The target is the endoribonuclease YoeB from Selenomonas.

Target sequence: MKVDNIVFTPESKSDLEYWRSIQAWKTMDRIKALIQDTVQNGYGGIGKPEPLKEKRFQGSWSKRINKEHRLIFRIRNNTLEIVSCRTHYGR

Starting nanobody, numbered sequentially along the chain: QVQLVESGGGSVQAGGSLRLSCAASGSTFSIDALGWFRQAPGKEREGVAALSTGLGFIYYANSVKGRFTVSLDNAKNTVYLQMNSLKPEDTALYYCAAAKQYRVGTFLPSDVNYWGQGTQVTVSA

Structure prediction before any mutation:
């Protein structure tokens, strides 16, 4: 599976802005490393990749950012879509 | 709609430096890549450098690696191109470019959703 493009959903952009706003540079570096690895290895590689079963995440996988947070992504038409990079509690 | 306004072009002798700026305004939340193209007389427009606006992944054309540096000031929505060790071959009209997706490993005119008007860079021997 080849990744030609990276795109961020509005939710994932908000997540990045949140991490930036609290100066969570380690978290940002980890997210960057996971995305770089995903460009090369797709649904394999680092971060304990797991497919997600929830209907709203159909076709998506997760990789671990840390104990609390996961990178949620999908690859379609050679495009890596970053769906979320911060676990959101609540509804 | 996104508007891109370039500045910083000019004339310089070979070996010199210039810094280009491009201020982005409008509906910029949809932009995942900012960067630069150039077009020399009689040549096709070519990608020079691009960066991912979210996480700062960077692309450089082989002809400018080690000499040019692209950077982004998120607070000002301004992308910069620092051009060092300039050569006569770098003479071109330089365009700021914005794209809705960041392309891995290259930056093509077909990727670009919004163009600036261009700023002239002239490098004399």
């Amino acid at each position: 599976m080849k990744v030609d493009n990276i795109v961020f959903t509005p939710e994932s952009k908000s997540d990045l802005e949140y991490w930036r706003s609290i100066q969570a540079w380690k978290t940002m570096d980890r997210i960057k490393a996971l995305i770089q690895d995903t460009v090369q290895n797709g649904y394999g590689g680092i971060g304990k990749p797991e497919p997600l079963k929830e209907k709203r995440f159909q076709g998506s996988w997760s990789k671990r950012i840390n104990k609390e947070h996961r990178l949620i992504f999908r690859i379609r038409n050679n495009t890596l879509e970053i769906v979320s990079c911060r676990t959101h509690y609540g509804r | 709609q996104v508007q891109l306004v370039e500045s910083g072009g000019g004339s310089v002798q070979a070996g010199g430096s210039l810094r280009l700026s491009c201020a982005a305004s409008g509906s910029t939340f949809s932009i995942d890549a900012l960067g630069w193209f150039r077009q020399a007389p009689g040549k096709e427009r070519e990608g020079v450098a691009a960066l991912s606006t979210g996480l700062g992944f960077i692309y450089y054309a082989n002809s400018v690696k080690g000499r040019f540096t692209v950077s982004l000031d998120n607070a000002k929505n301004t992308v910069y191109l620092q051009m060092n060790s300039l050569k006569p071959e770098d003479t071109a009209l330089y365009y700021c470019a914005a794209a809705k997706q960041y392309r891995v490993g290259t930056f093509l005119p077909s990727d670009v959703n919004y163009w600036g008007q261009g700023t002239q860079v002239t490098v004399s021997a």

All structures and binding outcomes are computed, not measured.

## Candidate 1: position 102

The first mutation changes tyrosine 102 to phenylalanine in the binder's CDR3. Tyr102 forms a backbone-to-backbone hydrogen bond with Ile6, in a strand of the target. After this mutation, the binder is predicted to bind more loosely, so the starting design remains the parent sequence.

Phe102 keeps the backbone bond, and binder Gln101 gains a hydrogen bond to target Asn5. These contacts do not explain why removing the hydroxyl is unfavorable.

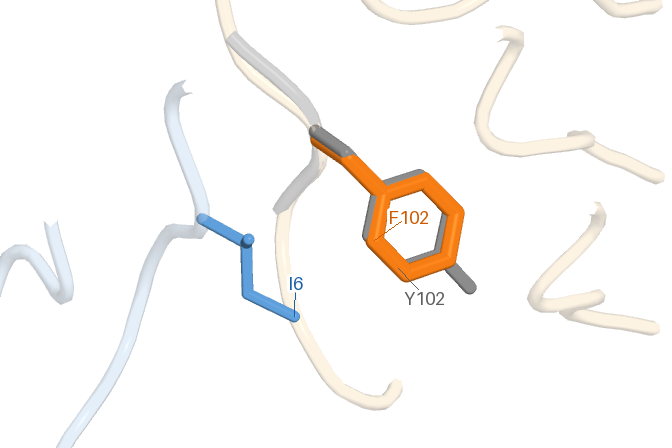
Tyrosine 102 to phenylalanine beside target Ile6, with the old side chain in gray, the new one in orange and the target in blue. Each close-up shows one of several predicted models, with close polar atoms joined by dashes; the discussion ignores those that don't recur across predictions.

## Candidate 2: position 100

This candidate changes lysine 100 to histidine in CDR3, where the lysine only grazes target Val7. Versus the parent sequence, the variant is predicted to be about as good a binder, and it is not adopted.

His100 makes the same marginal contact, which suggests that neither side chain contributes much to the interface.

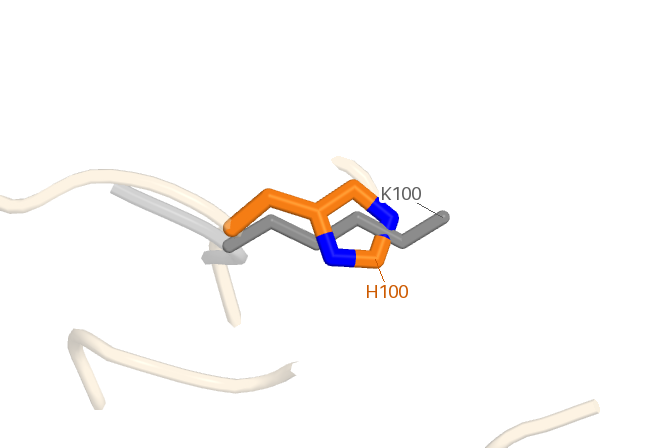
Lysine 100 to histidine, with no target residue near enough to be drawn.

## Candidate 3: position 29

In CDR1, the mutation is phenylalanine 29 to isoleucine. Phe29 forms a hydrogen bond through its backbone to Lys13, in a target helix. Against the parent sequence, the mutation roughly ties on predicted binding, and Phe29 stays.

Ile29 preserves that bond, probably because a main-chain interaction can tolerate the exchange of one hydrophobic side chain for another.

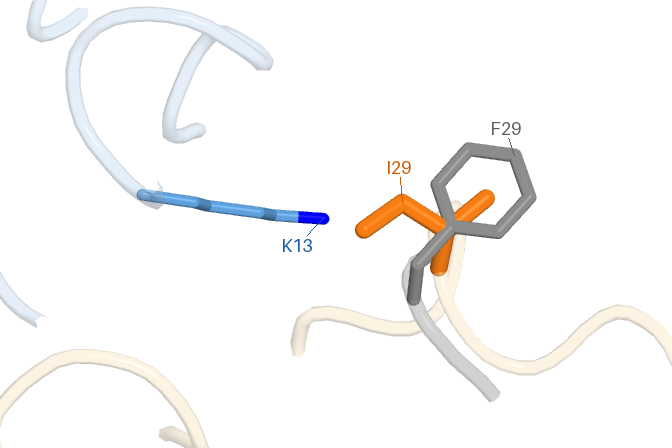
Phenylalanine 29 to isoleucine beside target Lys13.

## Candidate 4: position 103

The mutation of arginine 103 to tyrosine alters a CDR3 residue that makes only glancing contact with target Asp4 and Asn5. After this change, the binder is expected to bind far more loosely, and Arg103 is retained.

The variant cannot be placed reliably on the target, and the arginine's sparse contacts do not account for so large an effect. Its charge may complement Asp4, or it may help shape the loop.

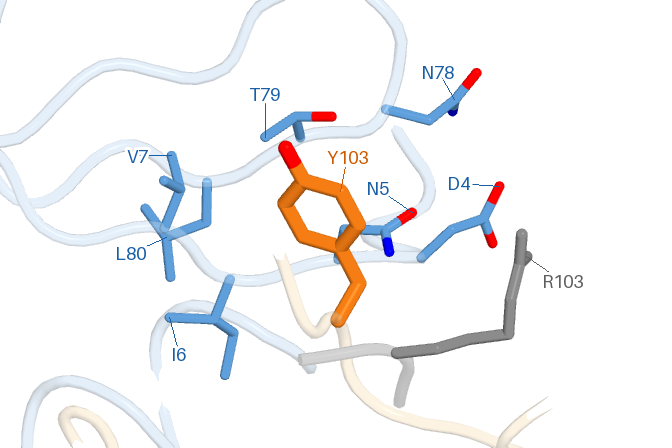
Arginine 103 to tyrosine, overlaid on the parent pose, near target Asp4 to Val7 and Asn78 to Leu80.

## Candidate 5: position 32

This candidate changes aspartate 32 to isoleucine in CDR1. Asp32 forms a hydrogen bond to the backbone of target Phe8 and a salt bridge with target Lys13. Versus the parent sequence, the variant is predicted to be the stronger binder, and it becomes the new parent.

Ile32 gives up both polar interactions and rests against Phe8. Binder Leu55 gains a backbone hydrogen bond to target Lys32, while binder Phe57 and Gln101 lose their packing against target Ile6 and Val7, respectively. A nonpolar group may suit the space beside Phe8 better than a carboxylate, which is costly to strip of water.

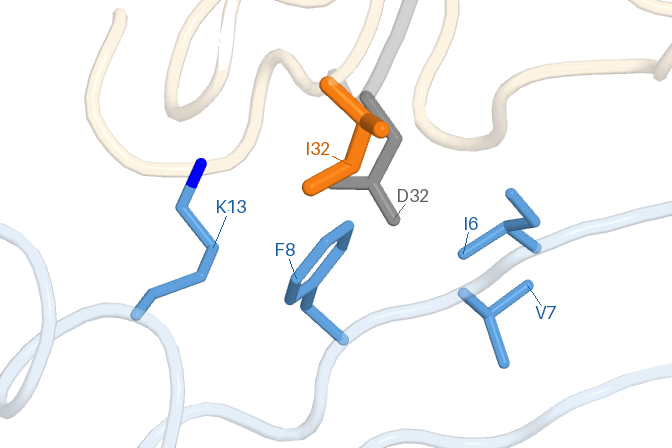
Aspartate 32 to isoleucine among target Ile6, Val7, Phe8 and Lys13.

## Candidate 6: position 57

In CDR2, the mutation is phenylalanine 57 to tyrosine. Phe57 lies against Lys32, Ile35 and Gln36 on a target helix. Against the parent sequence, the mutation loses on predicted binding and is dropped.

Tyr57 contacts target Ile6 and Gln36. Binder Leu55 leaves target Leu16 for Ile6 and Ile35 and gains a backbone hydrogen bond to Gln36. The backbone bonds from binder Phe29 to target Lys13 and from binder Gly54 to target Arg20 disappear. The added hydroxyl seems to fit poorly in the original site, shifting contacts across the interface.

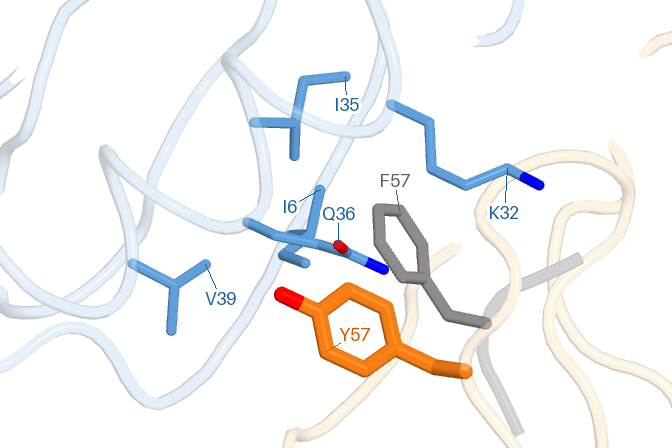
Phenylalanine 57 to tyrosine with target Ile6, Lys32, Ile35, Gln36 and Val39.

## Candidate 7: position 57

The mutation of phenylalanine 57 to threonine puts a small polar residue in place of the ring that covers target Lys32, Ile35 and Gln36. After this change, the binder is predicted to bind much more loosely, so Phe57 remains.

Modelling yields no dependable complex. Threonine is probably too short and too polar to cover the helix surface as the phenyl ring does.

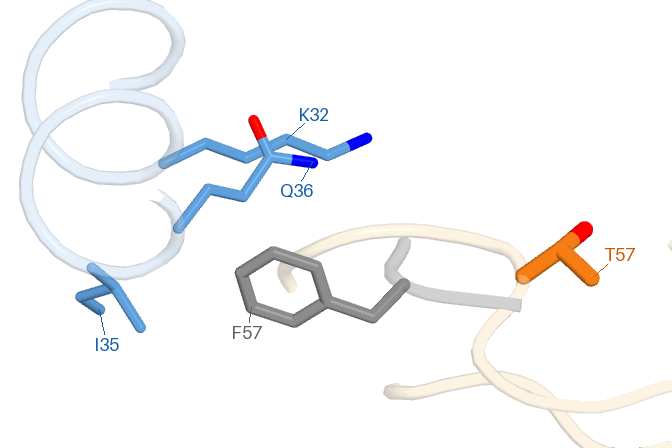
Phenylalanine 57 to threonine, overlaid on the parent pose, with target Lys32, Ile35 and Gln36.

## Candidate 8: position 102

This candidate changes tyrosine 102 to arginine, at the CDR3 position whose backbone pairs with target Ile6. Versus the parent sequence, the variant is expected to be a far weaker binder, and it is set aside.

Its placement on the target is uncertain. Although arginine has the same backbone groups, a flexible, charged side chain may support their pairing less well than an aromatic one.

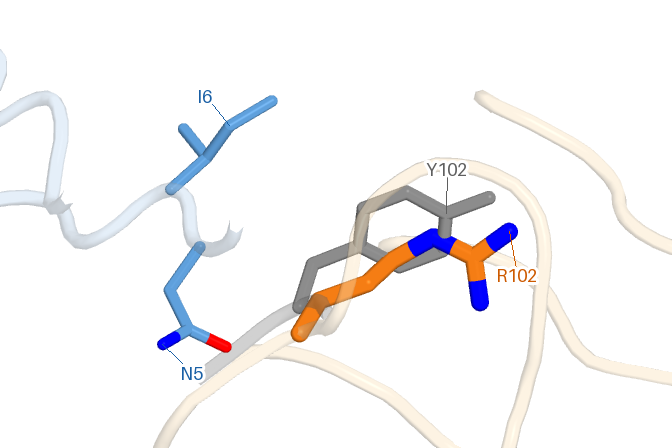
Tyrosine 102 to arginine beside target Asn5 and Ile6.

## Candidate 9: positions 57 and 104

Two mutations are combined: phenylalanine 57 to aspartate and valine 104 to asparagine. Phe57 contacts target Lys32, Ile35 and Gln36. Val104, in CDR3, pairs its backbone with that of target Asp4 and sits against Asp4, Ile6 and Val39. Against the parent sequence, the pair loses heavily on predicted binding, and neither mutation is kept.

No reliable binding geometry emerges. Both changes bring polar groups to largely nonpolar sites, a plausible cause, but their effects cannot be separated.

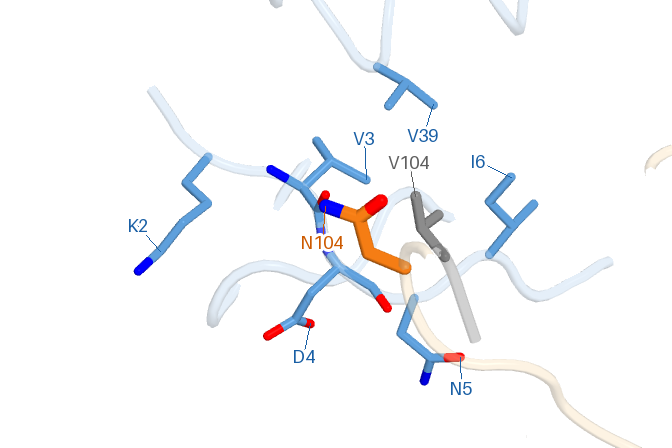
Valine 104 to asparagine, overlaid on the parent pose, near target Lys2 to Ile6 and Val39.

## Candidate 10: positions 29 and 57

This candidate changes phenylalanine 29 to serine and phenylalanine 57 to leucine. In the parent, Phe29 both leans on target Lys13 and bonds to it through the backbone, while Phe57 covers target Lys32, Ile35 and Gln36. After these mutations, the binder is predicted to bind far more loosely, and the parent sequence stands.

Ser29 keeps only the hydrogen bond, and Leu57 touches Lys32 and Gln36 but not Ile35. Binder Leu55 picks up Ile35 but loses its backbone bond to Lys32, and binder Tyr102 gains packing against target Ile6. Reduced coverage of the target helices may be responsible, although neither mutation is tested alone.

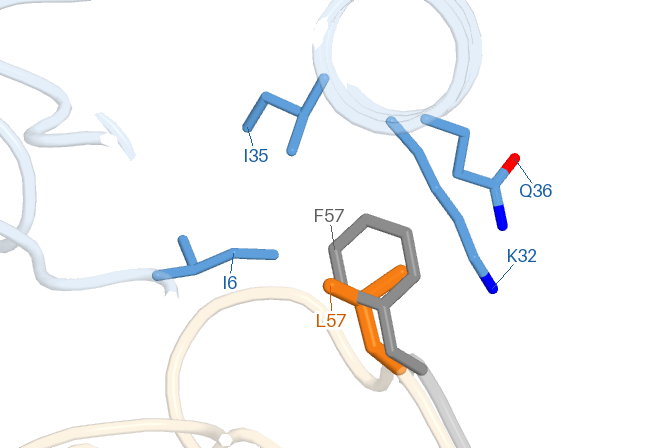
Phenylalanine 57 to leucine with target Ile6, Lys32, Ile35 and Gln36.

## Candidate 11: positions 32 and 102

Here the mutations are isoleucine 32 to leucine and tyrosine 102 to phenylalanine. Ile32 rests against target Phe8, and Tyr102 pairs with the backbone of target Ile6. Versus the parent sequence, the variant is predicted to be much the weaker binder and is discarded.

Leu32 reaches target Val7, Phe8 and Lys13, and Phe102 retains the backbone bond, so the contacts offer no clear explanation. Phe102 is unfavorable by itself in candidate 1 and may contribute again, leaving the role of Leu32 unresolved.

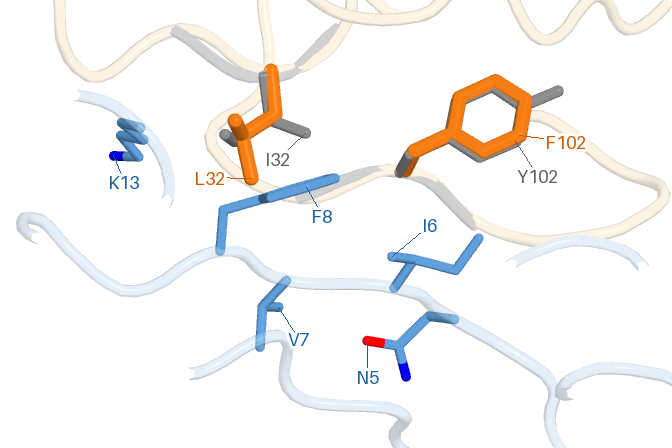
Isoleucine 32 to leucine and tyrosine 102 to phenylalanine, with target Asn5 to Phe8 and Lys13.

## Candidate 12: position 102

The mutation of tyrosine 102 to tryptophan enlarges the aromatic residue whose backbone bonds to target Ile6. Against the parent sequence, it wins on predicted binding and is carried forward alongside Ile32.

Trp102 keeps the hydrogen bond and also lies against Ile6. The broader indole ring probably adds nonpolar contact and may shield the paired backbones from water.

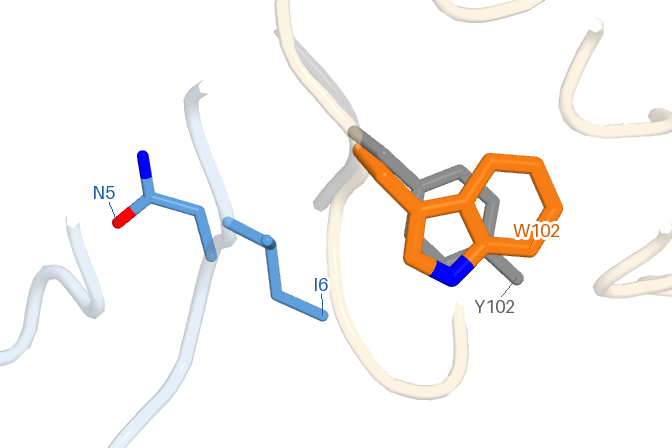
Tyrosine 102 to tryptophan beside target Asn5 and Ile6.

## Candidate 13: position 56

In CDR2, the mutation is glycine 56 to tyrosine. In the current parent, the Gly56 backbone forms a hydrogen bond to target Lys32. After this mutation, the binder is expected to bind far more loosely, and Gly56 is retained.

The modelled complex is too uncertain to assign contacts. A bulky ring may crowd the target helix, or the loop may need a conformation that glycine adopts most easily.

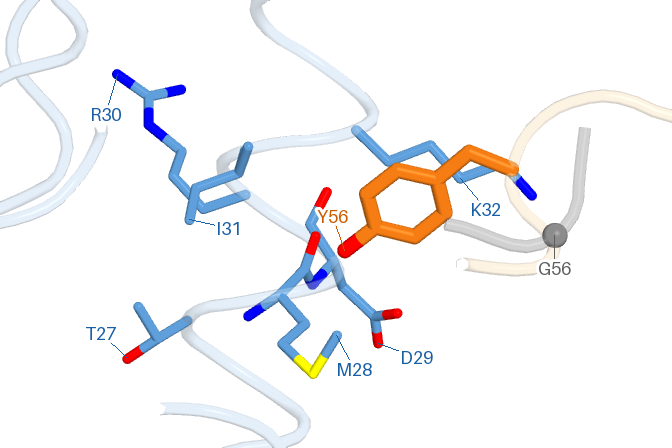
Glycine 56 to tyrosine, overlaid on the parent pose, beside target Thr27 to Lys32.

## Candidate 14: positions 29 and 104

This candidate changes phenylalanine 29 to histidine and valine 104 to leucine. Phe29 now lies against target Lys13 and Glu17, with its backbone bond to Lys13. Val104 pairs with the backbone of target Asp4 and contacts Asp4, Ile6 and Val39. Versus the parent sequence, the variant is predicted to be a far weaker binder and is not adopted.

His29 scarcely reaches Lys13, and binder Gly56 loses its bond to target Lys32. Leu104 keeps the valine's interactions and adds target Val3 and Asn5. Lost contact in CDR1, extra bulk at position 104, or both could underlie the result.

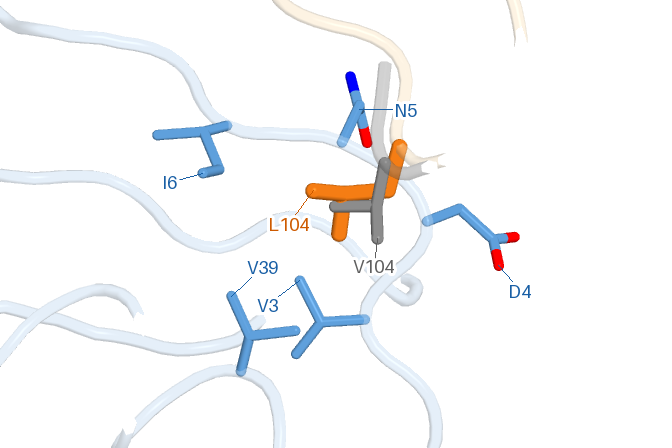
Valine 104 to leucine among target Val3, Asp4, Asn5, Ile6 and Val39.

## Candidate 15: position 102

The mutation of tryptophan 102 to glutamine replaces the residue that both bonds to and rests against target Ile6. Against the parent sequence, it loses by a wide margin on predicted binding, so Trp102 stays.

Gln102 retains both kinds of contact, although the bond from binder Gly56 to target Lys32 is lost. The local contacts explain little, but a slender polar side chain plausibly buries less nonpolar surface than an indole.

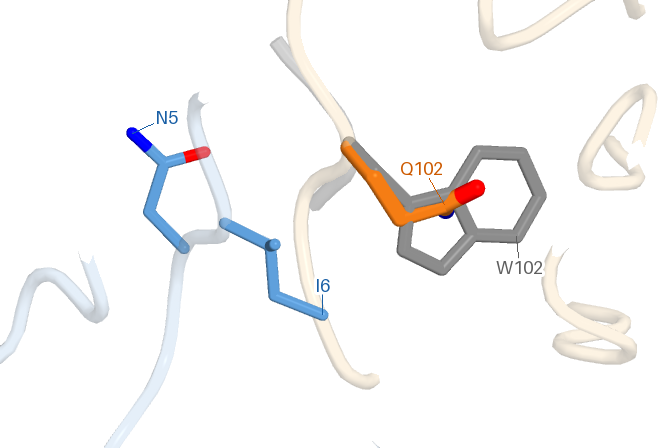
Tryptophan 102 to glutamine beside target Asn5 and Ile6.

## Candidate 16: positions 54 and 101

The mutations are glycine 54 to serine in CDR2 and glutamine 101 to leucine in CDR3. Gly54 makes a backbone hydrogen bond to target Arg20, and Gln101 a hydrogen bond to target Asn5. After these mutations, the binder is predicted to bind more tightly, and both enter the parent sequence.

Ser54 instead forms a hydrogen bond to target Lys13 and touches Leu16, while Leu101 packs against Asn5 without the polar bond. Serine may anchor CDR2 to the helix and leucine may cover the strand better, but the gain cannot be assigned to either alone.

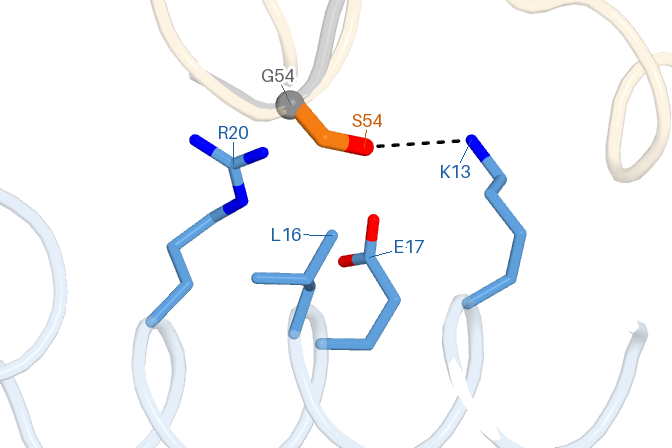
Glycine 54 to serine with target Lys13, Leu16, Glu17 and Arg20.

## Candidate 17: positions 32 and 56

This candidate changes isoleucine 32 to aspartate and glycine 56 to aspartate. Binder Ile32 contacts target Phe8 and Lys13, and the Gly56 backbone bonds to target Lys32. Versus the parent sequence, the variant is predicted to be a much weaker binder, and neither mutation is kept.

No trustworthy pose is obtained, despite the target lysines near both positions. The result agrees with the preferences for Ile32 in candidate 5 and Gly56 in candidate 13, though the share of each mutation is unknown.

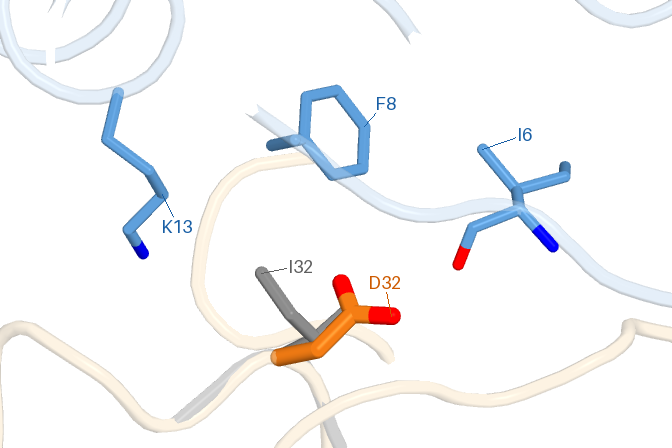
Isoleucine 32 to aspartate, overlaid on the parent pose, with target Ile6, Phe8 and Lys13.

## Final design and target preferences

The best design is candidate 16, which combines aspartate 32 to isoleucine, glycine 54 to serine, glutamine 101 to leucine and tyrosine 102 to tryptophan. Its interface is modelled with confidence, and it is predicted to bind far better than the starting nanobody.

Final sequence: QVQLVESGGGSVQAGGSLRLSCAASGSTFSIIALGWFRQAPGKEREGVAALSTSLGFIYYANSVKGRFTVSLDNAKNTVYLQMNSLKPEDTALYYCAAAKLWRVGTFLPSDVNYWGQGTQVTVSA

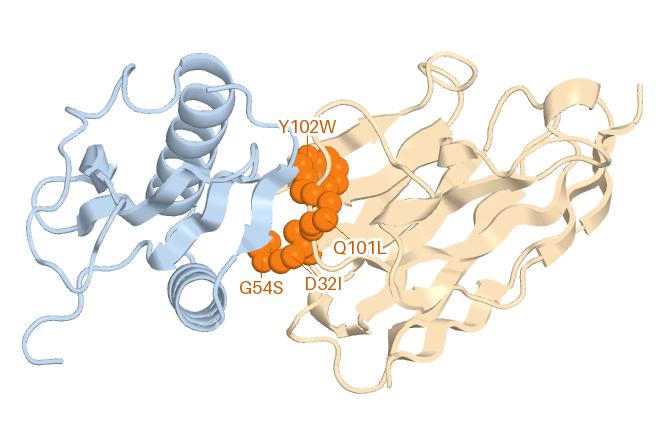
The final complex, with the target in pale blue, the binder in pale orange and side chains that differ from the start as orange spheres.

The predictions favor a binder that pairs its CDR3 backbone with target Asp4 and Ile6 and surrounds those bonds with nonpolar side chains. At position 102, tryptophan is preferred to tyrosine, while phenylalanine and especially arginine and glutamine fare poorly. Arg103 is favored over tyrosine despite its slight contact. Val104, against target Val39, is the safest choice, although its replacements are tested only in pairs.

Along the target helices, the predictions favor a hydrophobic CDR2 tip, with Leu55 against target Phe8, Leu16 and Ile31, glycine at position 56, and an unsubstituted phenyl ring at position 57 over target Lys32, Ile35 and Gln36. In CDR1, isoleucine at position 32 is preferred to a salt-bridging aspartate, and position 29 accepts phenylalanine or isoleucine near target Lys13. Ser54 and Leu101 are favored as a pair. The changes to avoid, as modelled, are bulk at position 56, smaller or more polar residues at position 57, and charged side chains at positions 32 and 102.